# Editing a nanobody against tRNA pseudouridine synthase A

Target, tRNA pseudouridine synthase A from Clostridia (possibly a single domain): MRYKITVEYFGKNYSGWQTQKNGIGIQHVLESALSELLAQPVMVVGSGRTDAGVHAMGQVAHFDAQTPIPPEKIAFAANTVLPEDIKIKSCEPAPPDFHAQYGAKRKTYLYKTYVSRSASPLRDSHYAQIIPPVDIEAMRRSAKALIGKHDFIAFSASGRTVKTTVREIYRLDITENGDEIYFEIEGNGFLYNMVRIIVGTLVYVGKGKLPESITEEMLASGSRVTGGKTFPPQGLYLKDVTYQ

Starting nanobody, numbered sequentially rather than by an antibody scheme: QVQLVESGGGPVEAGGSLRLSCAASGRTFIPFAMAWFRQAPGKEREFLSVLFWFLGRTSIADSVKGRFTMSRDPAKITVYLQMNGLKPEDTAVYYCAARGPRSWGDNPDESLYDDWGQGTQVTVSS

The predicted pose of the binder on its target:
Amino acid sequence: MRYKITVEYFGKNYSGWQTQKNGIGIQHVLESALSELLAQPVMVVGSGRTDAGVHAMGQVAHFDAQTPIPPEKIAFAANTVLPEDIKIKSCEPAPPDFHAQYGAKRKTYLYKTYVSRSASPLRDSHYAQIIPPVDIEAMRRSAKALIGKHDFIAFSASGRTVKTTVREIYRLDITENGDEIYFEIEGNGFLYNMVRIIVGTLVYVGKGKLPESITEEMLASGSRVTGGKTFPPQGLYLKDVTYQ
Amino acid sequence: QVQLVESGGGPVEAGGSLRLSCAASGRTFIPFAMAWFRQAPGKEREFLSVLFWFLGRTSIADSVKGRFTMSRDPAKITVYLQMNGLKPEDTAVYYCAARGPRSWGDNPDESLYDDWGQGTQVTVSS
């Protein structure tokens, strides 16, 4: 039987979704816990990889298993043995042809920042710092060019092979709450480091270090080197993934 | 790479006890299964015990059953081998090893283990 799970994790102590040479991935922990719990090899397939240090509110994955244990009890039992920073929020049966990665229609990322000259120890595991001043309306104007279907190669890091670099961003909202700025980005899929590069580029626009037209220029040229730096992973959250 | 570090070895008199420890060094490590092996001088490496991490289940080789027990401390990501009633024939280098979920069961085959410690010497005198 195939199962669909939704997973929440705090990524600080992990090398991302997949295990890397320098650390353990979220996937490995889930596979190990579920394999032991269900007394069979369990492979967990995520909707997509999250980078080292990136968090998730609603990562989606699937696995196959043969077990008399009801799905809701699988999540409960796994959570009693999973580390404090990884929890299965739900487990439900899924059709045999459900695929967490290939069936995904939309993904939403949230990027959290705070604006301060001083570091904030209480927030630095969950947010990225922006040194003021920053012009949020300039960021909103620059972000408009990113909406829609484009070749996003300029907003990707090297080191992964993909079939295409064309993606579609449906929504990019920049909101404020006190000294905090939130970037919410919804699209059909994202390239390696793409959200973090977008946020870093927009922040450099907001700080006056890059022109507002830089987003249009990067889309046209395909050149990564003209953009802002890749923003830190601890501000990024995979918020949710939706299916048809 | 994960580095596993054994400790707690040393000289001990026959009939005595030792507790060996194995912890990961240098980075976050969450095992699936951890095992103890030993190698006496001039002999092949011998499986002693395996612990499956998330439920804490253990399996122990017949040769040391009743004398050795394996346990863990989840908070420290550490496994232990408690060795009681030690005999001169228990003199060996003791190794900690770890493996992923690719193989199920308590299979003693050392080739299934990907990560190994350097070993700790246990010497039992009469």
């Amino acid at each position: 039987m195939r199962y669909k799970i939704t997973v929440e994790y705090f990524g600080k102590n992990y090398s991302g979704w997949q295990t890397q040479k320098n650390g353990i991935g979220i996937q490995h922990v889930l596979e190990s816990a579920l394999s032991e719990l269900l007394a069979q090899p369990v492979m967990v397939v995520g909707s997509g990889r999250t980078d080292a240090g990136v968090h998730a509110m609603g990562q989606v994955a699937h696995f196959d298993a043969q077990t008399p244990i009801p799905p809701e009890k699988i999540a409960f039992a796994a959570n009693t043995v999973l580390p404090e920073d990884i929890k299965i929020k739900s487990c439900e049966p899924a059709p045999p042809d459900f695929h967490a990665q290939y069936g995904a229609k939309r993904k939403t990322y949230l990027y959290k920042t705070y604006v301060s000259r001083s570091a904030s120890p209480l927030r630095d595991s969950h947010y990225a710092q922006i040194i003021p001043p920053v012009d949020i309306e300039a960021m909103r104007r620059s972000a408009k060019a990113l909406i829609g279907k484009h070749d996003f190669i300029a907003f990707s890091a090297s080191g992964r092979t993909v079939k295409t670099t064309v993606r579609e961003i449906y929504r990019l909202d920049i909101t404020e709450n006190g000294d905090e700025i939130y970037f919410e980005i919804e699209g059909n899929g994202f390239l390696y480091n793409m959200v973090r590069i977008i946020v870093g580029t927009l922040v450099y626009v907001g700080k006056g270090k890059l022109p507002e037209s830089i987003t249009e220029e990067m889309l046209a040229s395909g050149s990564r080197v003209t953009g802002g730096k890749t923003f830190p992973p601890q501000g990024l959250y995979l918020k949710d993934v939706t299916y048809q | 790479q994960v580095q596993l570090v054994e400790s707690g070895g040393g000289p001990v008199e026959a009939g005595g006890s030792l507790r060996l420890s194995c912890a990961a060094s240098g980075r976050t490590f969450i095992p699936f299964a951890m095992a103890w092996f030993r190698q006496a001088p001039g002999k092949e490496r011998e499986f002693l015990s395996v612990l499956f991490w998330f439920l804490g289940r253990t399996s122990i080789a017949d040769s040391v059953k009743g004398r050795f027990t394996m346990s863990r401390d989840p908070a420290k990501i550490t496994v232990y081998l408690q060795m009681n009633g030690l005999k001169p024939e228990d003199t060996a280098v003791y190794y900690c090893a770890a493996r992923g979920p690719r193989s199920w069961g308590d299979n003693p085959d050392e080739s299934l283990y990907d990560d190994w410690g350097q070993g700790t010497q246990v010497t039992v005198s009469s």

All structures and binding outcomes here were predicted by computer, not measured.

## 1. Leu55 to Arg

The binder's Leu55, in CDR2, packed against the target's Glu36 and hydrogen-bonded to it through its backbone. Changing it to Arg left a weaker predicted binder. No reliable pose emerged. Arginine can pair with glutamate, but this spot may suit a nonpolar side chain better.

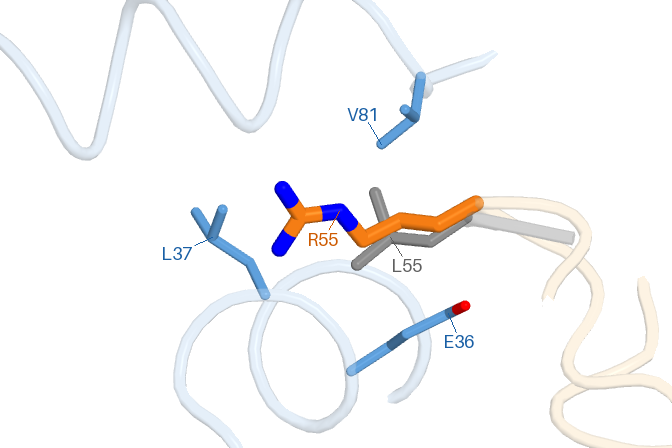
Leu55 to Arg near the target's Glu36, Leu37 and Val81, with the old side chain gray, the new one orange and target residues blue. Dashes in these pictures mark polar contacts in a single prediction; the text goes by what most predictions agree on, which may be fewer bonds.

## 2. Arg27 to Lys and Leu55 to Glu

The binder's Arg27, in CDR1, lay against the target's Asn22 and hydrogen-bonded to its backbone. Upon changing it to Lys and Leu55 to Glu, the complex was predicted to form less readily. The pose was uncertain. Glu55 might repel the target's Glu36, but either edit could be responsible.

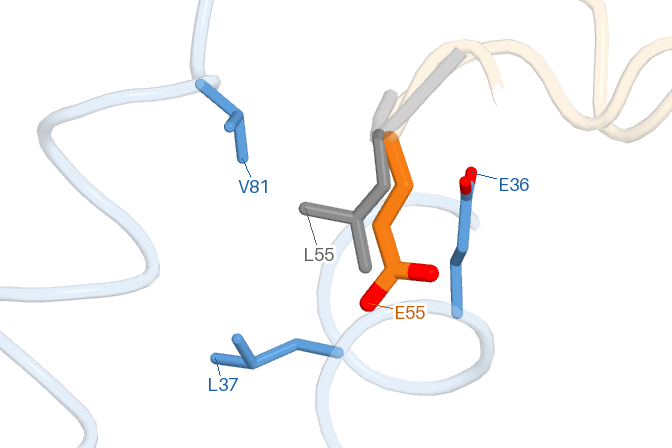
Leu55 to Glu, laid onto the earlier pose, with the target's Glu36, Leu37 and Val81.

## 3. Pro101 to Thr

The binder's Pro101, in CDR3, grazed the target's His28, Ser32, Ser35 and Pro41. Once Thr was introduced, the predicted interaction weakened. The candidate had no dependable pose. Proline restricts the backbone, so its ring may have helped shape the loop.

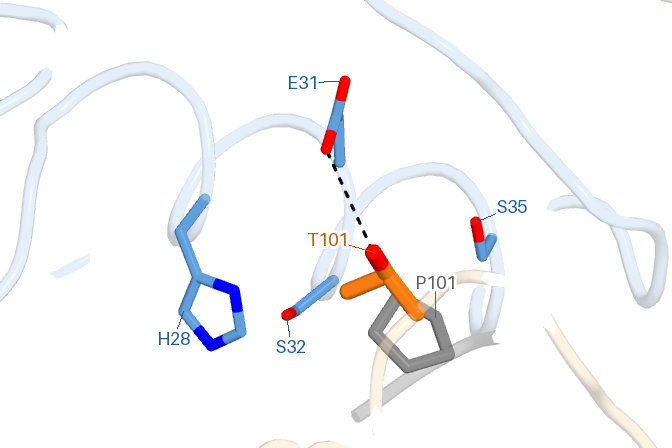
Pro101 to Thr, with the target's His28, Glu31, Ser32 and Ser35.

## 4. Phe52 to Val

The binder's Phe52, in CDR2, rested on the target's Glu36. Comparing Val here with the best design so far, predicted binding favored the existing design. The candidate could not be placed reliably. Valine was probably too short to cover the glutamate as the ring had.

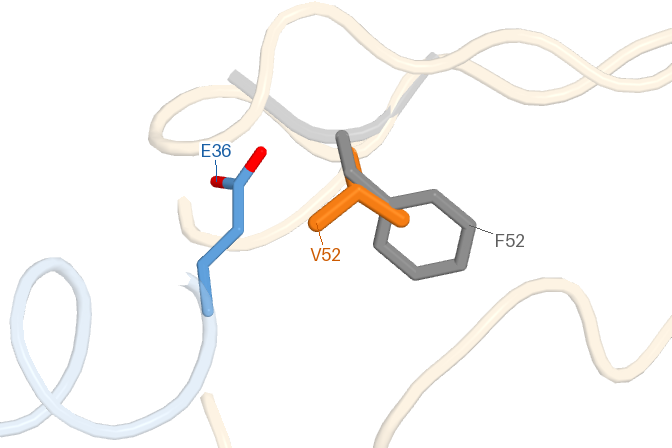
Phe52 to Val, laid onto the earlier pose, with the target's Glu36.

## 5. Phe54 to Met

The binder's Phe54, in CDR2, packed against the target's Ser32, Ala33 and Val81, and its backbone hydrogen-bonded to Glu36. After the edit to Met, the nanobody was expected to bind more loosely. No clear pose resulted, suggesting that a flexible hydrophobic chain could not replace a broad, rigid ring.

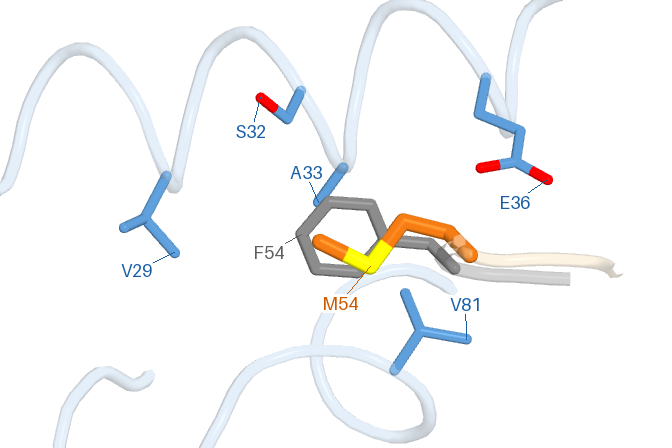
Phe54 to Met, with the target's Val29, Ser32, Ala33, Glu36 and Val81.

## 6. Leu55 to Ile

The binder's Leu55, against the target's Glu36, became its isomer Ile. This left a weaker predicted binder, without a trustworthy pose. Isoleucine is similarly hydrophobic but branches closer to the backbone, so shape probably mattered.

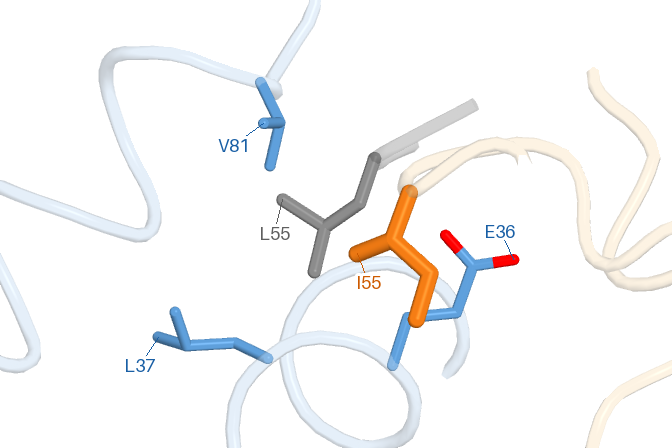
Leu55 to Ile, with the target's Glu36, Leu37 and Val81.

## 7. Thr28 to Asn and Leu55 to Val

The binder's Thr28, in CDR1, hydrogen-bonded to the backbone of the target's Asn13. Upon changing it to Asn and Leu55 to Val, the modelled complex formed less readily. Its arrangement was uncertain. Valine shares isoleucine's early branching and may have fitted poorly, though Asn28 could also have contributed.

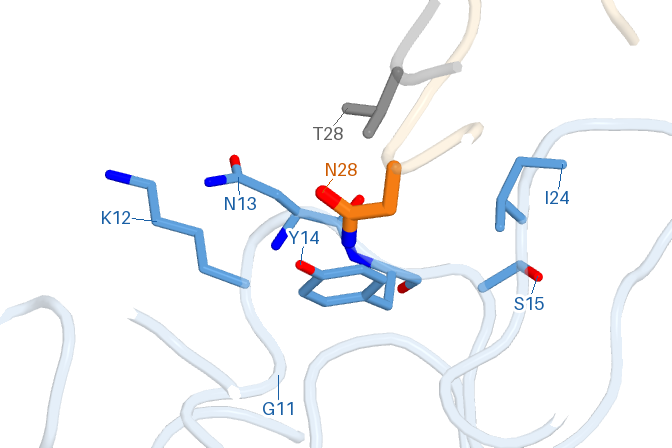
Thr28 to Asn, laid onto the earlier pose, with target residues including Asn13, Tyr14 and Ile24.

## 8. Ile30 to Leu and Leu55 to Lys

The binder's Ile30, in CDR1, touched the target's Val29 and made a backbone hydrogen bond to its His28. Once Leu replaced it and Lys replaced Leu55, the computed interaction weakened. No pose was convincing. This fitted a dislike of charge at position 55, but the edits were not separated.

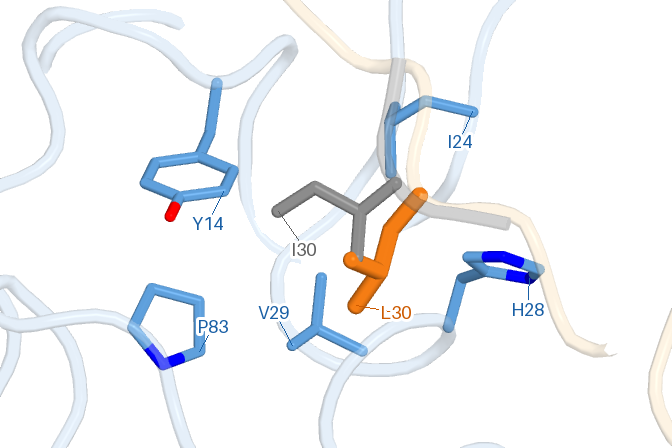
Ile30 to Leu, laid onto the earlier pose, with target residues including Ile24, His28 and Val29.

## 9. Trp53 to Lys

The binder's Trp53, in CDR2, only brushed the target's Glu36. With Lys in its place, the advantage in predicted binding went to the best design so far. The candidate lacked a reliable pose. So faint a contact explained little; the tryptophan may have supported its own loop.

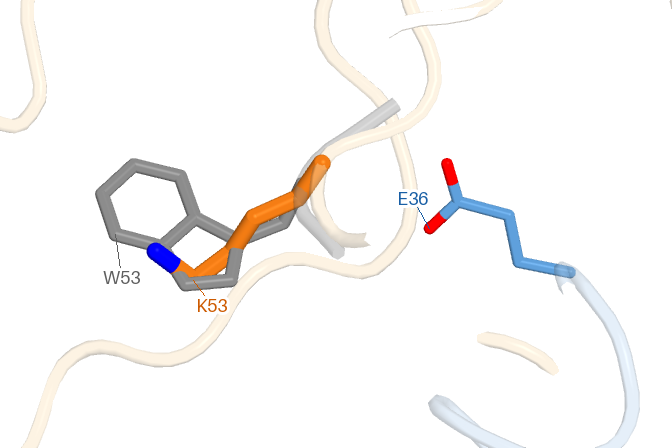
Trp53 to Lys, with the target's Glu36.

## 10. Pro108 to Ser

The binder's Pro108, in CDR3, had no lasting contact with the target. After the edit to Ser, the nanobody was predicted to bind far more tightly, and this became the best design so far.

Ser108 made no steady contact either, and the binder's Trp104 stopped packing on the target's Glu36. These changes did not explain the gain. Removing proline's constraint may have let CDR3 settle more favorably.

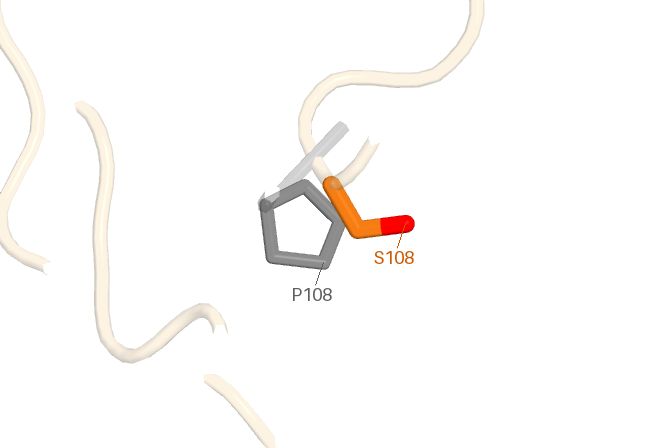
Pro108 to Ser, with no target residue close enough to draw.

## 11. Pro101 to Phe

With Ser108 carried forward, the binder's Pro101 packed against the target's Glu31 and Ser32. Changing it to Phe left a much weaker predicted binder, with no dependable pose. Since both threonine and phenylalanine had fared worse, proline's compact shape and backbone restraint were probably what mattered.

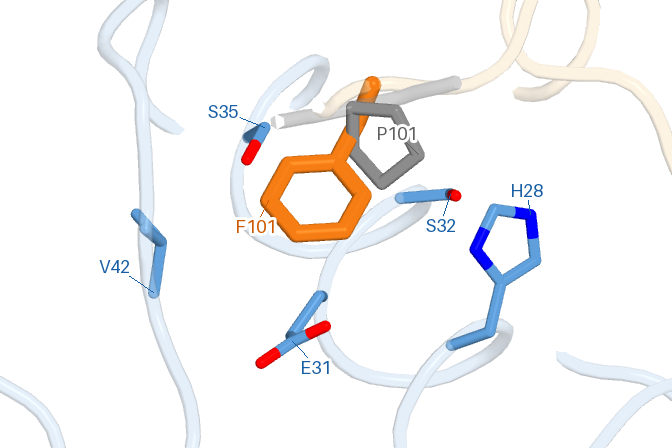
Pro101 to Phe, with target residues including Glu31, Ser32 and Ser35.

## 12. Phe54 to Val

The binder's Phe54 now covered the target's Val29 as well as Ser32, Ala33 and Val81. Upon its edit to Val, the complex was predicted to form far less readily.

Val54 kept the backbone hydrogen bond to the target's Glu36 and packed on Glu36 and Val81, but lost Val29, Ser32 and Ala33. The binder's Arg102 gained contact with the target's Glu31, which apparently could not make up for the uncovered patch.

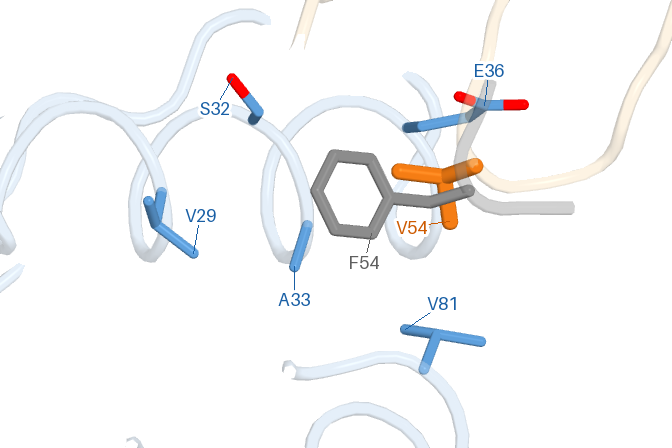
Phe54 to Val, with the target's Val29, Ser32, Ala33, Glu36 and Val81.

## 13. Thr28 to Ser and Leu55 to Phe

The binder's Thr28 now packed against the target's Asn13, while Leu55 still lay on the target's Glu36. Once they became Ser and Phe respectively, the predicted interaction strengthened. Both edits joined Ser108 in the best design so far.

Ser28 merely skimmed the target's Ile24. Phe55 kept the packing and backbone hydrogen bond with Glu36 and also reached the target's Leu37 and Val81. That added hydrophobic contact was a plausible cause, although neither edit was tested alone.

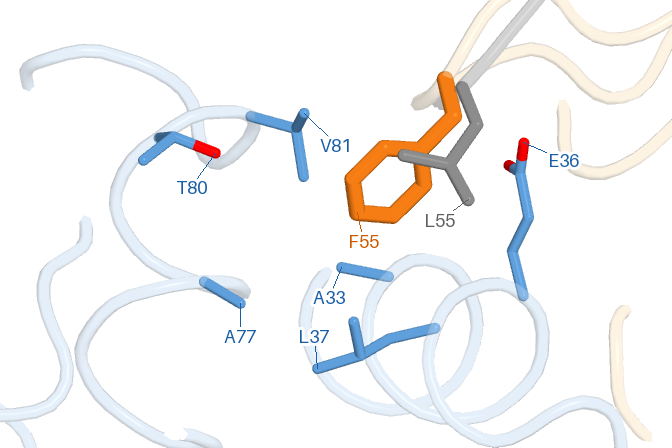
Leu55 to Phe, with target residues including Glu36, Leu37 and Val81.

## 14. Gly56 to Phe

The binder's Gly56, in CDR2, lightly touched the target's Glu36. Between Phe here and the best design so far, predicted binding favored keeping glycine.

Phe56 made no firmer contact, while the binder's Gln1 gained a backbone-to-backbone hydrogen bond with the target's Lys21. The contacts did not explain the loss; the loop may have needed glycine's flexibility.

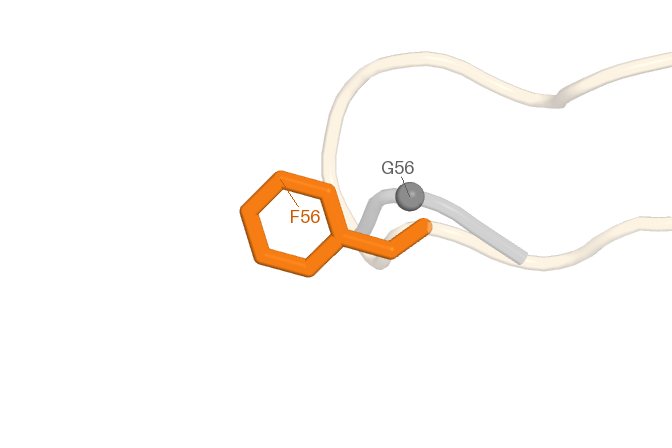
Gly56 to Phe, with no target residue close enough to draw.

## 15. Phe29 to Leu and Phe55 to Ile

The binder's Phe29, in CDR1, grazed the target's Ile24, and Phe55 packed on the target's Glu36, Leu37 and Val81. After they became Leu and Ile respectively, the nanobody was expected to bind far more loosely.

Leu29 still grazed Ile24. Ile55 kept the Glu36 and Leu37 contacts but lost Val81. This agreed with isoleucine's earlier result, though Leu29 might also have unsettled CDR1.

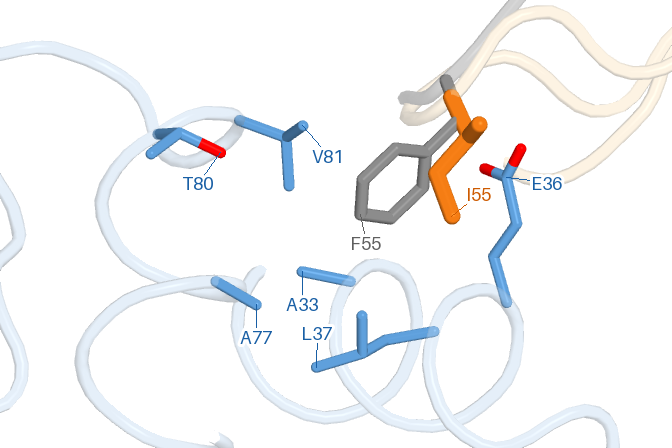
Phe55 to Ile, with target residues including Glu36, Leu37 and Val81.

## 16. Phe54 to Lys

The binder's Phe54 still spanned the target's Val29, Ser32, Ala33 and Val81. Changing it to Lys left a far weaker predicted binder, with no credible pose. Like methionine and valine, lysine lacked the broad ring, and it probably brought a charge into a largely nonpolar patch.

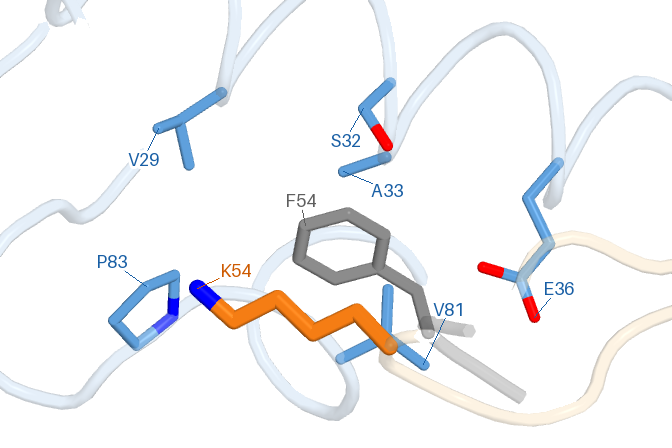
Phe54 to Lys, with target residues including Val29, Ser32, Ala33 and Val81.

## The final design

Candidate 13 was best overall, carrying Thr28 to Ser, Leu55 to Phe and Pro108 to Ser. Its interface was modelled with confidence, and its predicted binding was far better than the starting nanobody's.

Final sequence: QVQLVESGGGPVEAGGSLRLSCAASGRSFIPFAMAWFRQAPGKEREFLSVLFWFFGRTSIADSVKGRFTMSRDPAKITVYLQMNGLKPEDTAVYYCAARGPRSWGDNSDESLYDDWGQGTQVTVSS

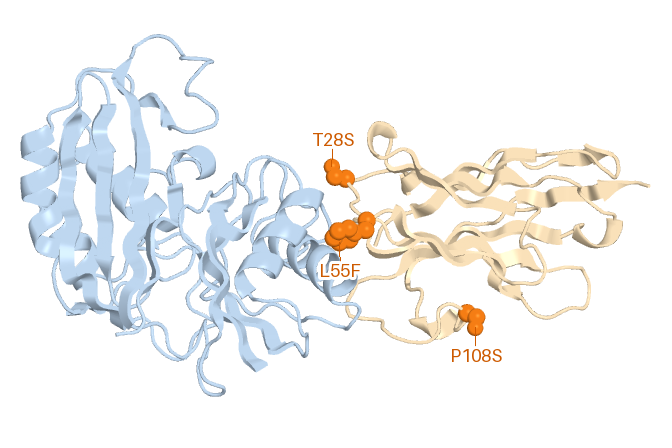
The whole final complex, with the target pale blue, the binder pale orange and side chains that differ from the start as orange spheres.

## What this target wants from a binder

The predictions favored aromatic CDR2 side chains around the target's Glu36 helix. The binder's Phe52 lay on Glu36, Phe54 covered Val29, Ser32, Ala33 and Val81, and Phe55 reached Leu37 and Val81. The backbones at positions 54 and 55 both hydrogen-bonded to Glu36.

In CDR3, the predictions favored Pro101 against the target's Glu31 and Ser32, and Ser over Pro at the binder's position 108, away from the interface. Arg102 formed a salt bridge with the target's Glu31, and Trp104 covered its Ser35, Ala39, Gln40 and Pro41. In CDR1, Arg27 and the backbone of Ile30 supplied hydrogen bonds, and Phe32 packed on the helix. None of these last five binder residues was edited alone, so their requirements remained open.

The predictions argued against charges at binder positions 53 to 55, even beside the acidic Glu36, and against Val or Ile at 55. They also disfavored replacing the rings at 52 and 54, losing Pro101, or adding bulk at Gly56.